# Minibinder variants against a bacterial thioredoxin domain-containing protein

The target is a thioredoxin domain-containing protein from bacteria.

Target sequence: MRWLQNLFTRRTGGRTMAALTAGTKAPDFELRTIDGKPFALRDELARRPVVLTFFKGSCPVCQYAFPFLERLHKAYGGKNVALVGVSQDDAKATLAFMKDFGVTFPVLLDDPRLYAASNAYGLTNVPTVFWIGQDGEIEVSSVGWVKSDFEEIGRKMAEAGKTPPAALFKPGEEVRDFRPG

Starting binder sequence: MTLVELLMDALLRGDSRALRGYLAVMIEARADDPAKLEEIKRQFEDWKRKYGNDSDDARDYAADLEHFLQPA

Folding the sequences together gives this model.
Amino acid sequence: MRWLQNLFTRRTGGRTMAALTAGTKAPDFELRTIDGKPFALRDELARRPVVLTFFKGSCPVCQYAFPFLERLHKAYGGKNVALVGVSQDDAKATLAFMKDFGVTFPVLLDDPRLYAASNAYGLTNVPTVFWIGQDGEIEVSSVGWVKSDFEEIGRKMAEAGKTPPAALFKPGEEVRDFRPG
Amino acid sequence: MTLVELLMDALLRGDSRALRGYLAVMIEARADDPAKLEEIKRQFEDWKRKYGNDSDDARDYAADLEHFLQPA
């Protein structure tokens, strides 16, 4: 079916892109953190599941989502699950975003001249968040801000850490169900 | 109603099924159809002028679509 899909989606002068869906294998990659530290997805998955989030600093929906991702990182991030950002910006813009929105989890740079990881994952919109199991399977694929998807990611992070789930949102907090990215 | 008006109405109502359909059309235009993308941009400018300051939600969704319509 995949080769038929490729035949039918081919277009003169362009391609139809779509973010990888749940049930597909996550493409492997090697990137560097903003500090130049190497990161290989395969090596990280050998140790723990990965929440992988693609973003760009100018994106209003990324600015909305990242404080909630930081809550998840503070609550559950660590030895049992890694939350990792993939920036589509250069290092300077990425650092500014991390400072402005209080991001403390590791952030990788997807070279803005190539976008090799973003293209391999079929990115059409940011933010795009994937839960990747240790077997390399994408189990959650969330495009834009989808409240229920972030709640599902939080539940999976709690399960991986063997921690009772905590509510991602405060009582009475107004949280949008959806923002398109 | 224009495509942008339909999209913004779906956002304000929280109709996620309708929203997915309208976004799919915009994603395709952004990738493959520059004439349709320019028409969508004109619709968006018109929508912003008429409604873009009507509420905090309208302002937020205007900013979201502004970014969405830029090249990836």
């Amino acid at each position: 079916m995949r080769w038929l899909q490729n035949l039918f989606t081919r277009r003169t002068g362009g391609r139809t892109m779509a973010a990888l869906t749940a049930g597909t294998k996550a493409p492997d990659f090697e990137l560097r953190t903003i500090d130049g530290k190497p990161f290989a997805l395969r090596d990280e998955l050998a140790r723990r599941p990965v929440v992988l989030t693609f973003f760009k600093g100018s994106c209003p929906v990324c600015q909305y989502a990242f404080p909630f991702l930081e809550r998840l990182h503070k609550a559950y991030g660590g030895k049992n699950v890694a939350l990792v950002g993939v920036s589509q910006d250069d290092a300077k813009a990425t650092l500014a975003f991390m400072k402005d929105f209080g991001v403390t989890f590791p952030v990788l740079l997807d070279d803005p001249r190539l976008y090799a990881a973003s293209n391999a994952y079929g990115l059409t919109n940011v933010p795009t968040v994937f839960w990747i199991g240790q077997d390399g399977e994408i189990e959650v694929s969330s495009v834009g801000w989808v409240k229920s998807d972030f709640e599902e990611i939080g539940r999976k992070m709690a399960e991986a850490g063997k921690t009772p789930p905590a509510a991602l949102f405060k009582p009475g907090e107004e949280v949008r169900d959806f923002r398109p990215g | 109603m224009t495509l942008v008006e339909l999209l913004m109405d779906a956002l304000l109502r929280g109709d996620s099924r309708a929203l997915r359909g309208y976004l799919a059309v915009m994603i395709e235009a952004r990738a493959d159809d520059p004439a349709k993308l320019e028409e969508i941009k004109r619709q968006f400018e018109d929508w912003k002028r008429k409604y873009g300051n009507d509420s905090d939600d309208a302002r937020d969704y205007a900013a979201d679509l502004e970014h969405f319509l830029q090249p990836a």

All structures and binding effects described here are computed, not measured.

Trial 1. L19->V with R30->H, both in binder helix 2: probably a worse binder than the starting design, by prediction. The model places neither design reliably on the target, so contacts cannot explain the drop. The starting design remains the running best.

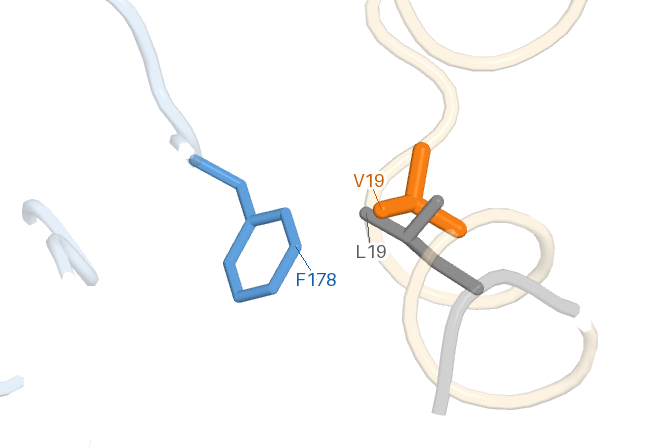
L19->V beside target F178, with the old side chain in gray, the new one in orange and the target in blue. These views use one predicted model apiece and draw its polar contacts as dashes; only those that persist from model to model count as bonds in the text.

Trial 2. The D32->N and H67->F variant, modelled in complex with the target, is seemingly no different as a binder. Binder N32, in a loop, grazes target R11 and T12, while F67 in helix 4 lies against target K56, S58, C59, P60 and V126. The starting design offers no dependable contacts for comparison, and neither mutation is kept.

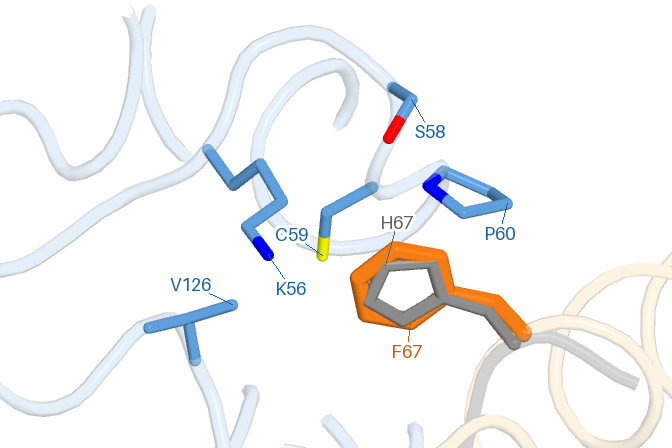
H67->F with target K56, S58, C59, P60 and V126.

Trial 3. With A63->F in helix 4, the binder is predicted to underperform the running best. A methyl group gives way to a bulky aromatic side chain, but the binding mode is uncertain both before and after, which leaves the cause open.

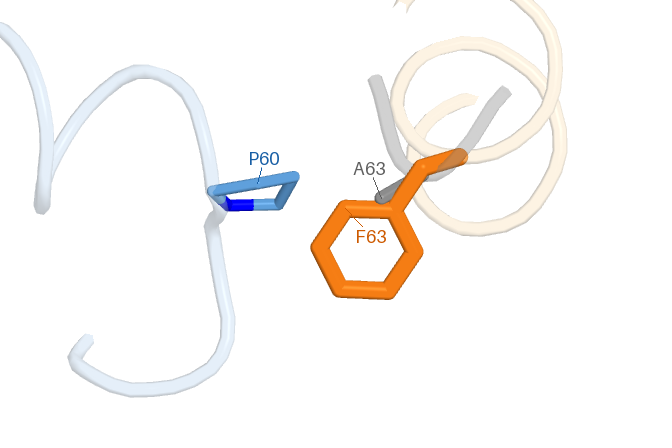
A63->F with target P60.

Trial 4. R30->N in helix 2 with D32->N in the following loop: probably a worse binder, according to the model. Two charged side chains become neutral amides. Again there is no trustworthy placement to interpret, and the starting design stays.

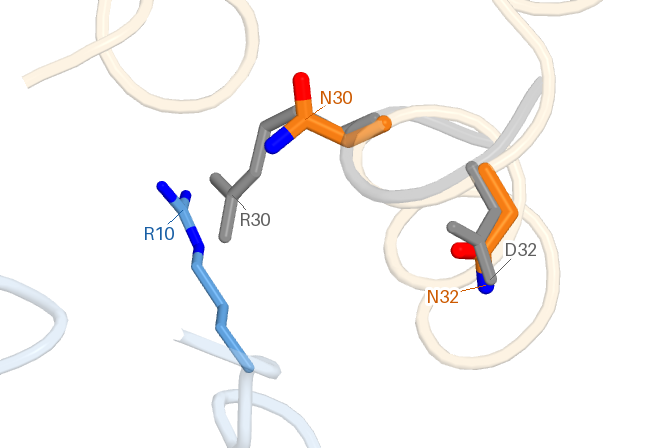
R30->N and D32->N with target R10, the old binder superimposed on the new pose.

Trial 5. The D60->L variant, modelled with the target, is seemingly a stronger binder. A previously uncertain complex now has a defined arrangement, with binder L60 in helix 4 resting against target R176 and R179. Aspartate might look like the natural partner for two arginines, but arginine also has a hydrocarbon stem, which leucine plausibly covers. This variant becomes the running best.

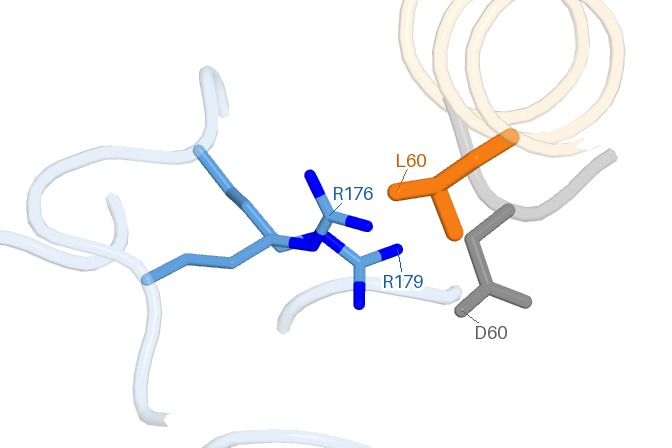
D60->L with target R176 and R179.

Trial 6. With L19->A in place, the binder is predicted to outbind the running best by a wide margin. This helix 2 position touches target F178 both before and after. The gains are at its neighbours: binder S16 now meets F178 too, and binder R20 reaches target V146. The smaller side chain may let the helix settle more closely around the aromatic ring. A19 is carried forward with L60.

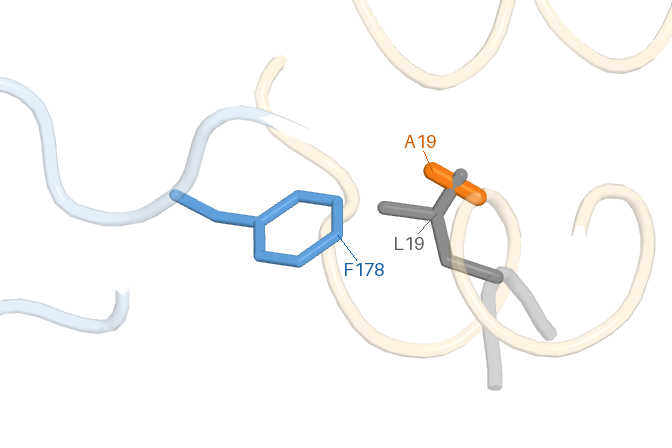
L19->A with target F178.

Trial 7. R17->L: a worse binder, the model suggests. Binder R17, in helix 2, leans on target M1, whereas leucine finds no lasting partner. Losing that contact may account for the drop, although a contact with the very end of a chain is weak evidence because termini are often mobile. R17 stays.

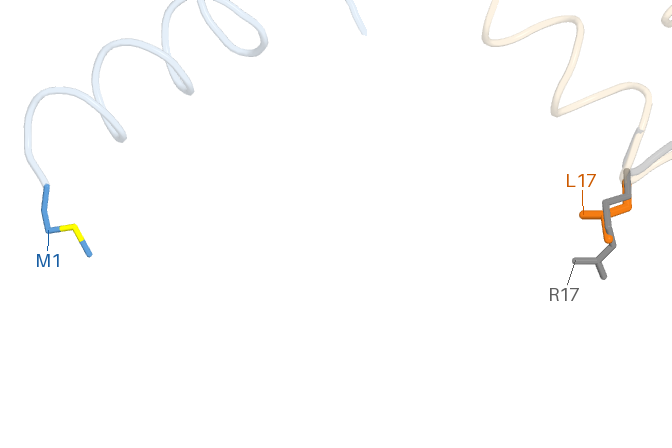
R17->L with target M1.

Trial 8. The modelled F68->Q variant seems to bind about as well as the running best. Binder F68, in helix 4, sits against target N125. Glutamine instead hydrogen-bonds to N125 and to the backbone of target G181, against which it also packs, and binder I27 picks up a contact with N125. The new bonds may only repay the lost aromatic packing and the cost of taking an amide out of water. The mutation is not kept.

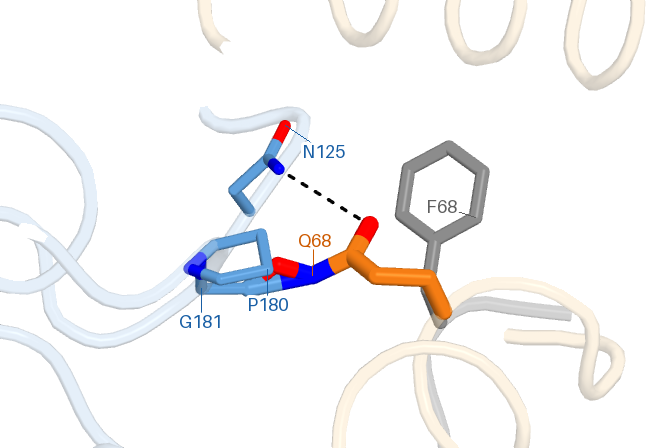
F68->Q with target N125, P180 and G181.

Trial 9. With I27->V and F68->K in place, the binder is expected to fall short of the running best. Binder position 27, in helix 2, still touches target T124, and K68 makes the same contacts with target N125 and G181 that glutamine does. Elsewhere, binder A19 loses target F178 and binder R20 loses target V146. That loosening of helix 2 could explain the result, but it cannot be assigned to either mutation alone. Both are dropped.

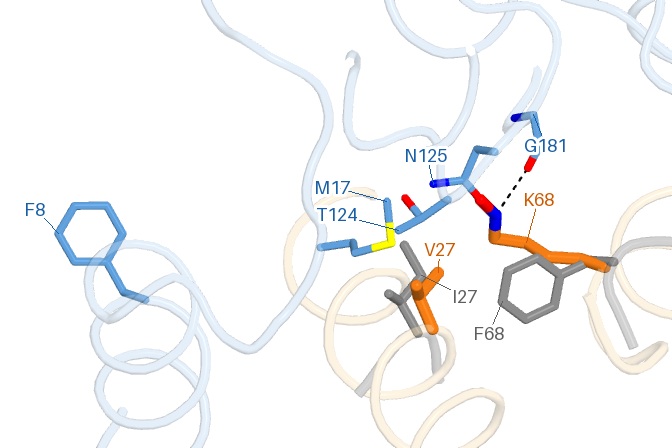
I27->V and F68->K with target F8, M17, T124, N125 and G181.

Trial 10. D32->E: probably a neutral change for predicted binding. In the binder loop, aspartate only brushes target R15 and M17, and glutamate has no consistent contact. Keeping the charge while lengthening a peripheral side chain presumably alters little. D32 stays.

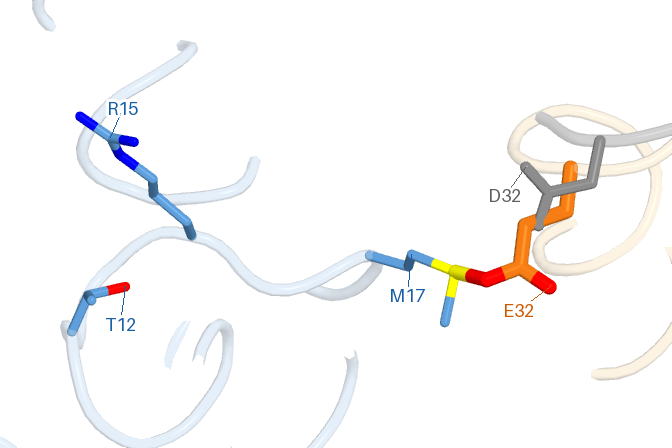
D32->E with target T12, R15 and M17.

Trial 11. The L60->F variant, modelled in the complex, is seemingly a much weaker binder. Phenylalanine lies against target R176 and R179 just as leucine does, so the contacts do not explain the loss. One possibility is that a large, rigid ring fits here less well than a branched aliphatic chain. Hydrophobicity alone does not appear to be enough, and L60 stays.

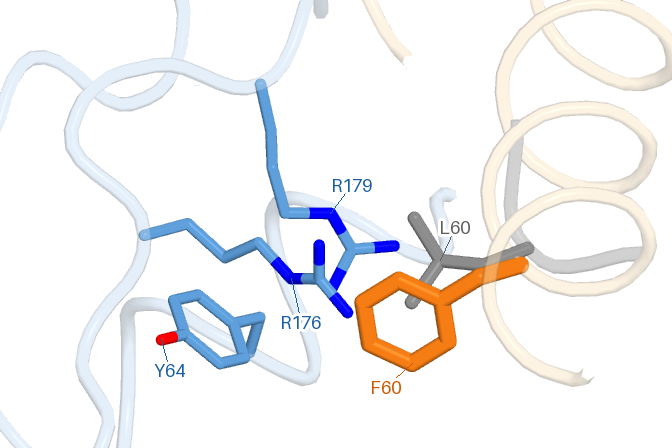
L60->F with target Y64, R176 and R179.

Trial 12. With R20->V in place, the binder appears in the model to underperform the running best. Binder R20 spans target V146 and F178 from helix 2. Valine keeps only F178, and the adjacent binder A19 loses its own contact with that ring. Arginine's reach probably matters, and beta-branched valine is also less suited to a helix. R20 is retained.

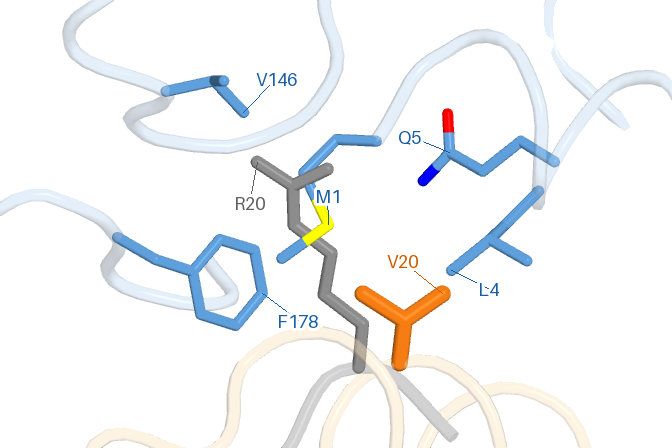
R20->V with target M1, L4, Q5, V146 and F178.

Trial 13. R30->K with A72->L: a far better binder, by prediction. In helix 2, K30 preserves the arginine's hydrogen bond to the backbone of target T124 and adds packing against that residue. At the binder's C-terminus, A72 only skims target K56, whereas L72 nestles among target Q88, Y115, L123 and N125. Binder L23 also gains target F178 and binder F68 gains target G181, while binder S16 and I27 lose target F178 and T124, respectively. Filling a partly hydrophobic patch with leucine is an attractive explanation, but neither mutation is tested alone. Both enter the running best.

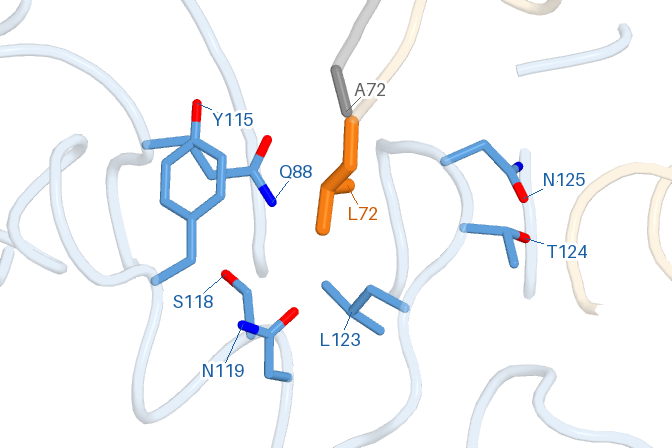
A72->L with target Q88, Y115, S118, N119, L123, T124 and N125.

Trial 14. The H67->T variant, modelled with the target, is seemingly a weaker binder. From helix 4, H67 covers target K56, S58, C59 and P60 and hydrogen-bonds to S58. Threonine touches only C59 and P60, and is probably too short to span the patch. A new hydrogen bond from the backbone of binder P71 to target K56 does not make up the difference, so H67 stays.

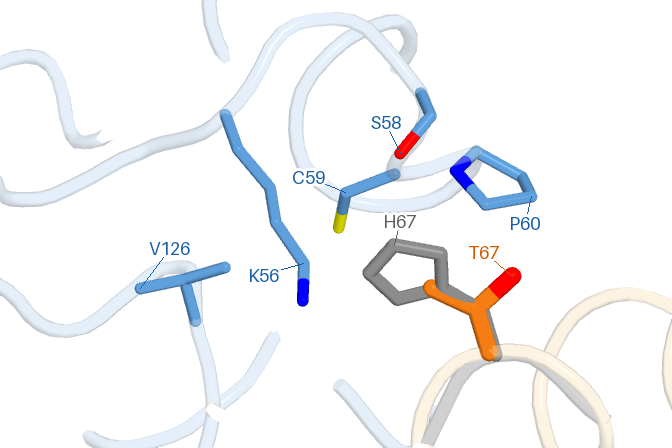
H67->T with target K56, S58, C59, P60 and V126.

Trial 15. With D64->L and L72->I in place, the binder is predicted to trail the running best by a long way. Binder D64, in helix 4, touches target V61 and P180 and forms a salt bridge with target R179. Leucine packs against all three and target P60, but cannot pair with the charge. Binder I72 keeps the partners of L72 and adds target T124. Binder K30 and the F68 backbone gain hydrogen bonds to target N125, while binder H67 loses its packing on target S58. The missing salt bridge is a likely contributor, though the changed shape at position 72 may also cost something. Neither mutation is kept.

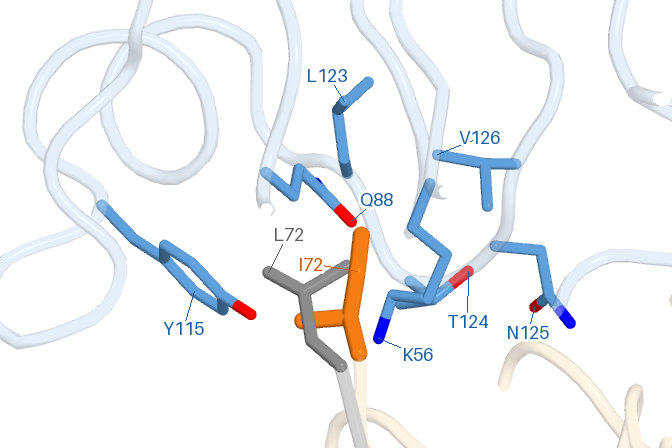
L72->I with target K56, Q88, Y115, L123, T124, N125 and V126.

Trial 16. D64->N: probably a worse binder, as computed. Asparagine preserves the packing on target V61 and P180, but the salt bridge to target R179 becomes an ordinary hydrogen bond. Binder I27 gains a contact with target A18, and the backbone of binder L72 hydrogen-bonds to target K56, without offsetting the loss. Because aspartate and asparagine are nearly the same size, the comparison points to the negative charge as the useful feature. D64 stays.

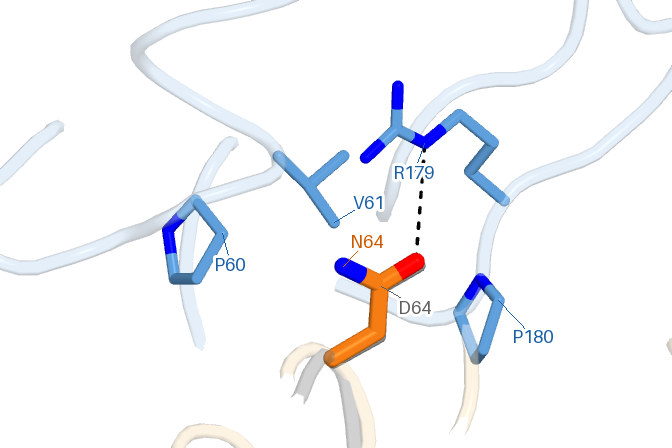
D64->N with target P60, V61, R179 and P180.

Trial 17. The L11->K variant, modelled in complex with the target, is seemingly a far weaker binder. From helix 1, L11 contacts target F178 and P180, while lysine holds only P180. Binder Y61 also loses P180, although the backbone of binder F68 gains a hydrogen bond to target N125. A charged group is probably unwelcome against these nonpolar rings, and might also disturb packing between the binder's helices. L11 is retained.

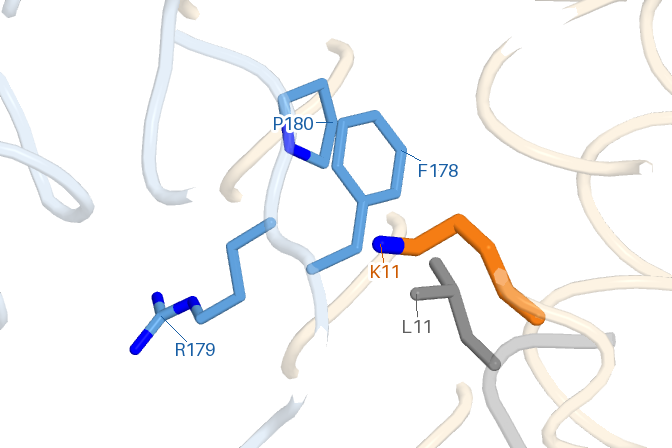
L11->K with target F178, R179 and P180.

Trial 18. With L23->T in place, the binder is expected to roughly match the running best. L23, in helix 2, touches target F178 and P180, and threonine keeps only F178. Binder Y61 loses P180 as well. Meanwhile, binder K30 shifts its packing from target T124 to N125, and both K30 and the binder's F68 backbone gain hydrogen bonds to N125. These changes may balance out. The Y61 contact is lost here at no evident cost, which suggests that it is not the main reason for the drop in trial 17. The mutation is not kept.

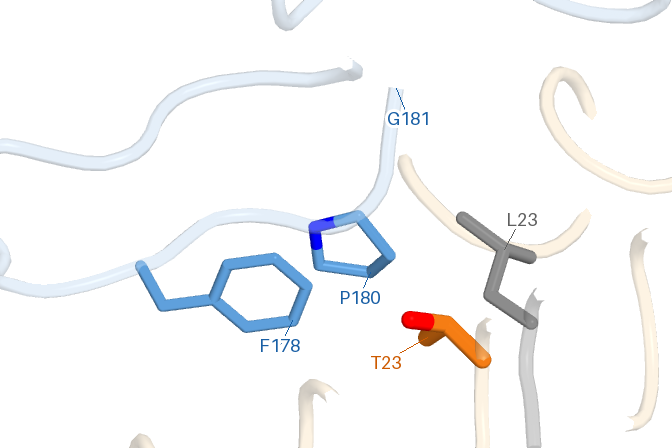
L23->T with target F178, P180 and G181.

The best design overall is the trial 13 variant, which carries L19->A, R30->K, D60->L and A72->L. It is predicted to bind far better than the starting design, and its interface is modelled with confidence.

Final binder sequence: MTLVELLMDALLRGDSRAARGYLAVMIEAKADDPAKLEEIKRQFEDWKRKYGNDSDDARLYAADLEHFLQPL

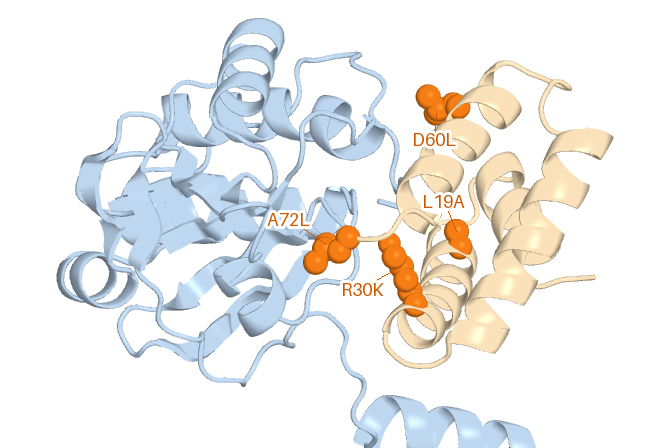
The final complex, with the target in pale blue, the binder in pale orange and the side chains that differ from the start as orange spheres.

The predictions favor a binder that holds the target's C-terminal loop, from R176 to G181, with a mix of nonpolar packing and charge pairing. Binder L11, A19, R20 and L23 gather around target F178, with L11 and L23 also touching target P180. The preferred side chains are a nonpolar one at 11, a small one at 19 and one long enough at 20 to reach target V146. Position 23 accepts either leucine or threonine.

Along binder helix 4, the predictions favor leucine at 60 against target R176 and R179, and a negative charge at 64 to pair with R179. Binder D57 and Y61 also engage R176, though neither is varied. Histidine at 67 suits the target patch from K56 to P60, and position 68 tolerates phenylalanine or glutamine. Lysine at 30 and leucine at 72 are favored as a pair, the first at target T124 and the second beside target Y115 and L123.

The changes to avoid most, on these predictions, are lysine at 11, phenylalanine at 60 and the combination of leucine at 64 with isoleucine at 72. Leucine at 17 or 19, valine at 20, aspartate at 60, asparagine at 64 and threonine at 67 are also disfavored. Extra hydrogen bonds to target N125 appear in several variants that are no better overall, so the modelled interface seems to depend more on side-chain fit and a well-placed charge than on added polar contacts.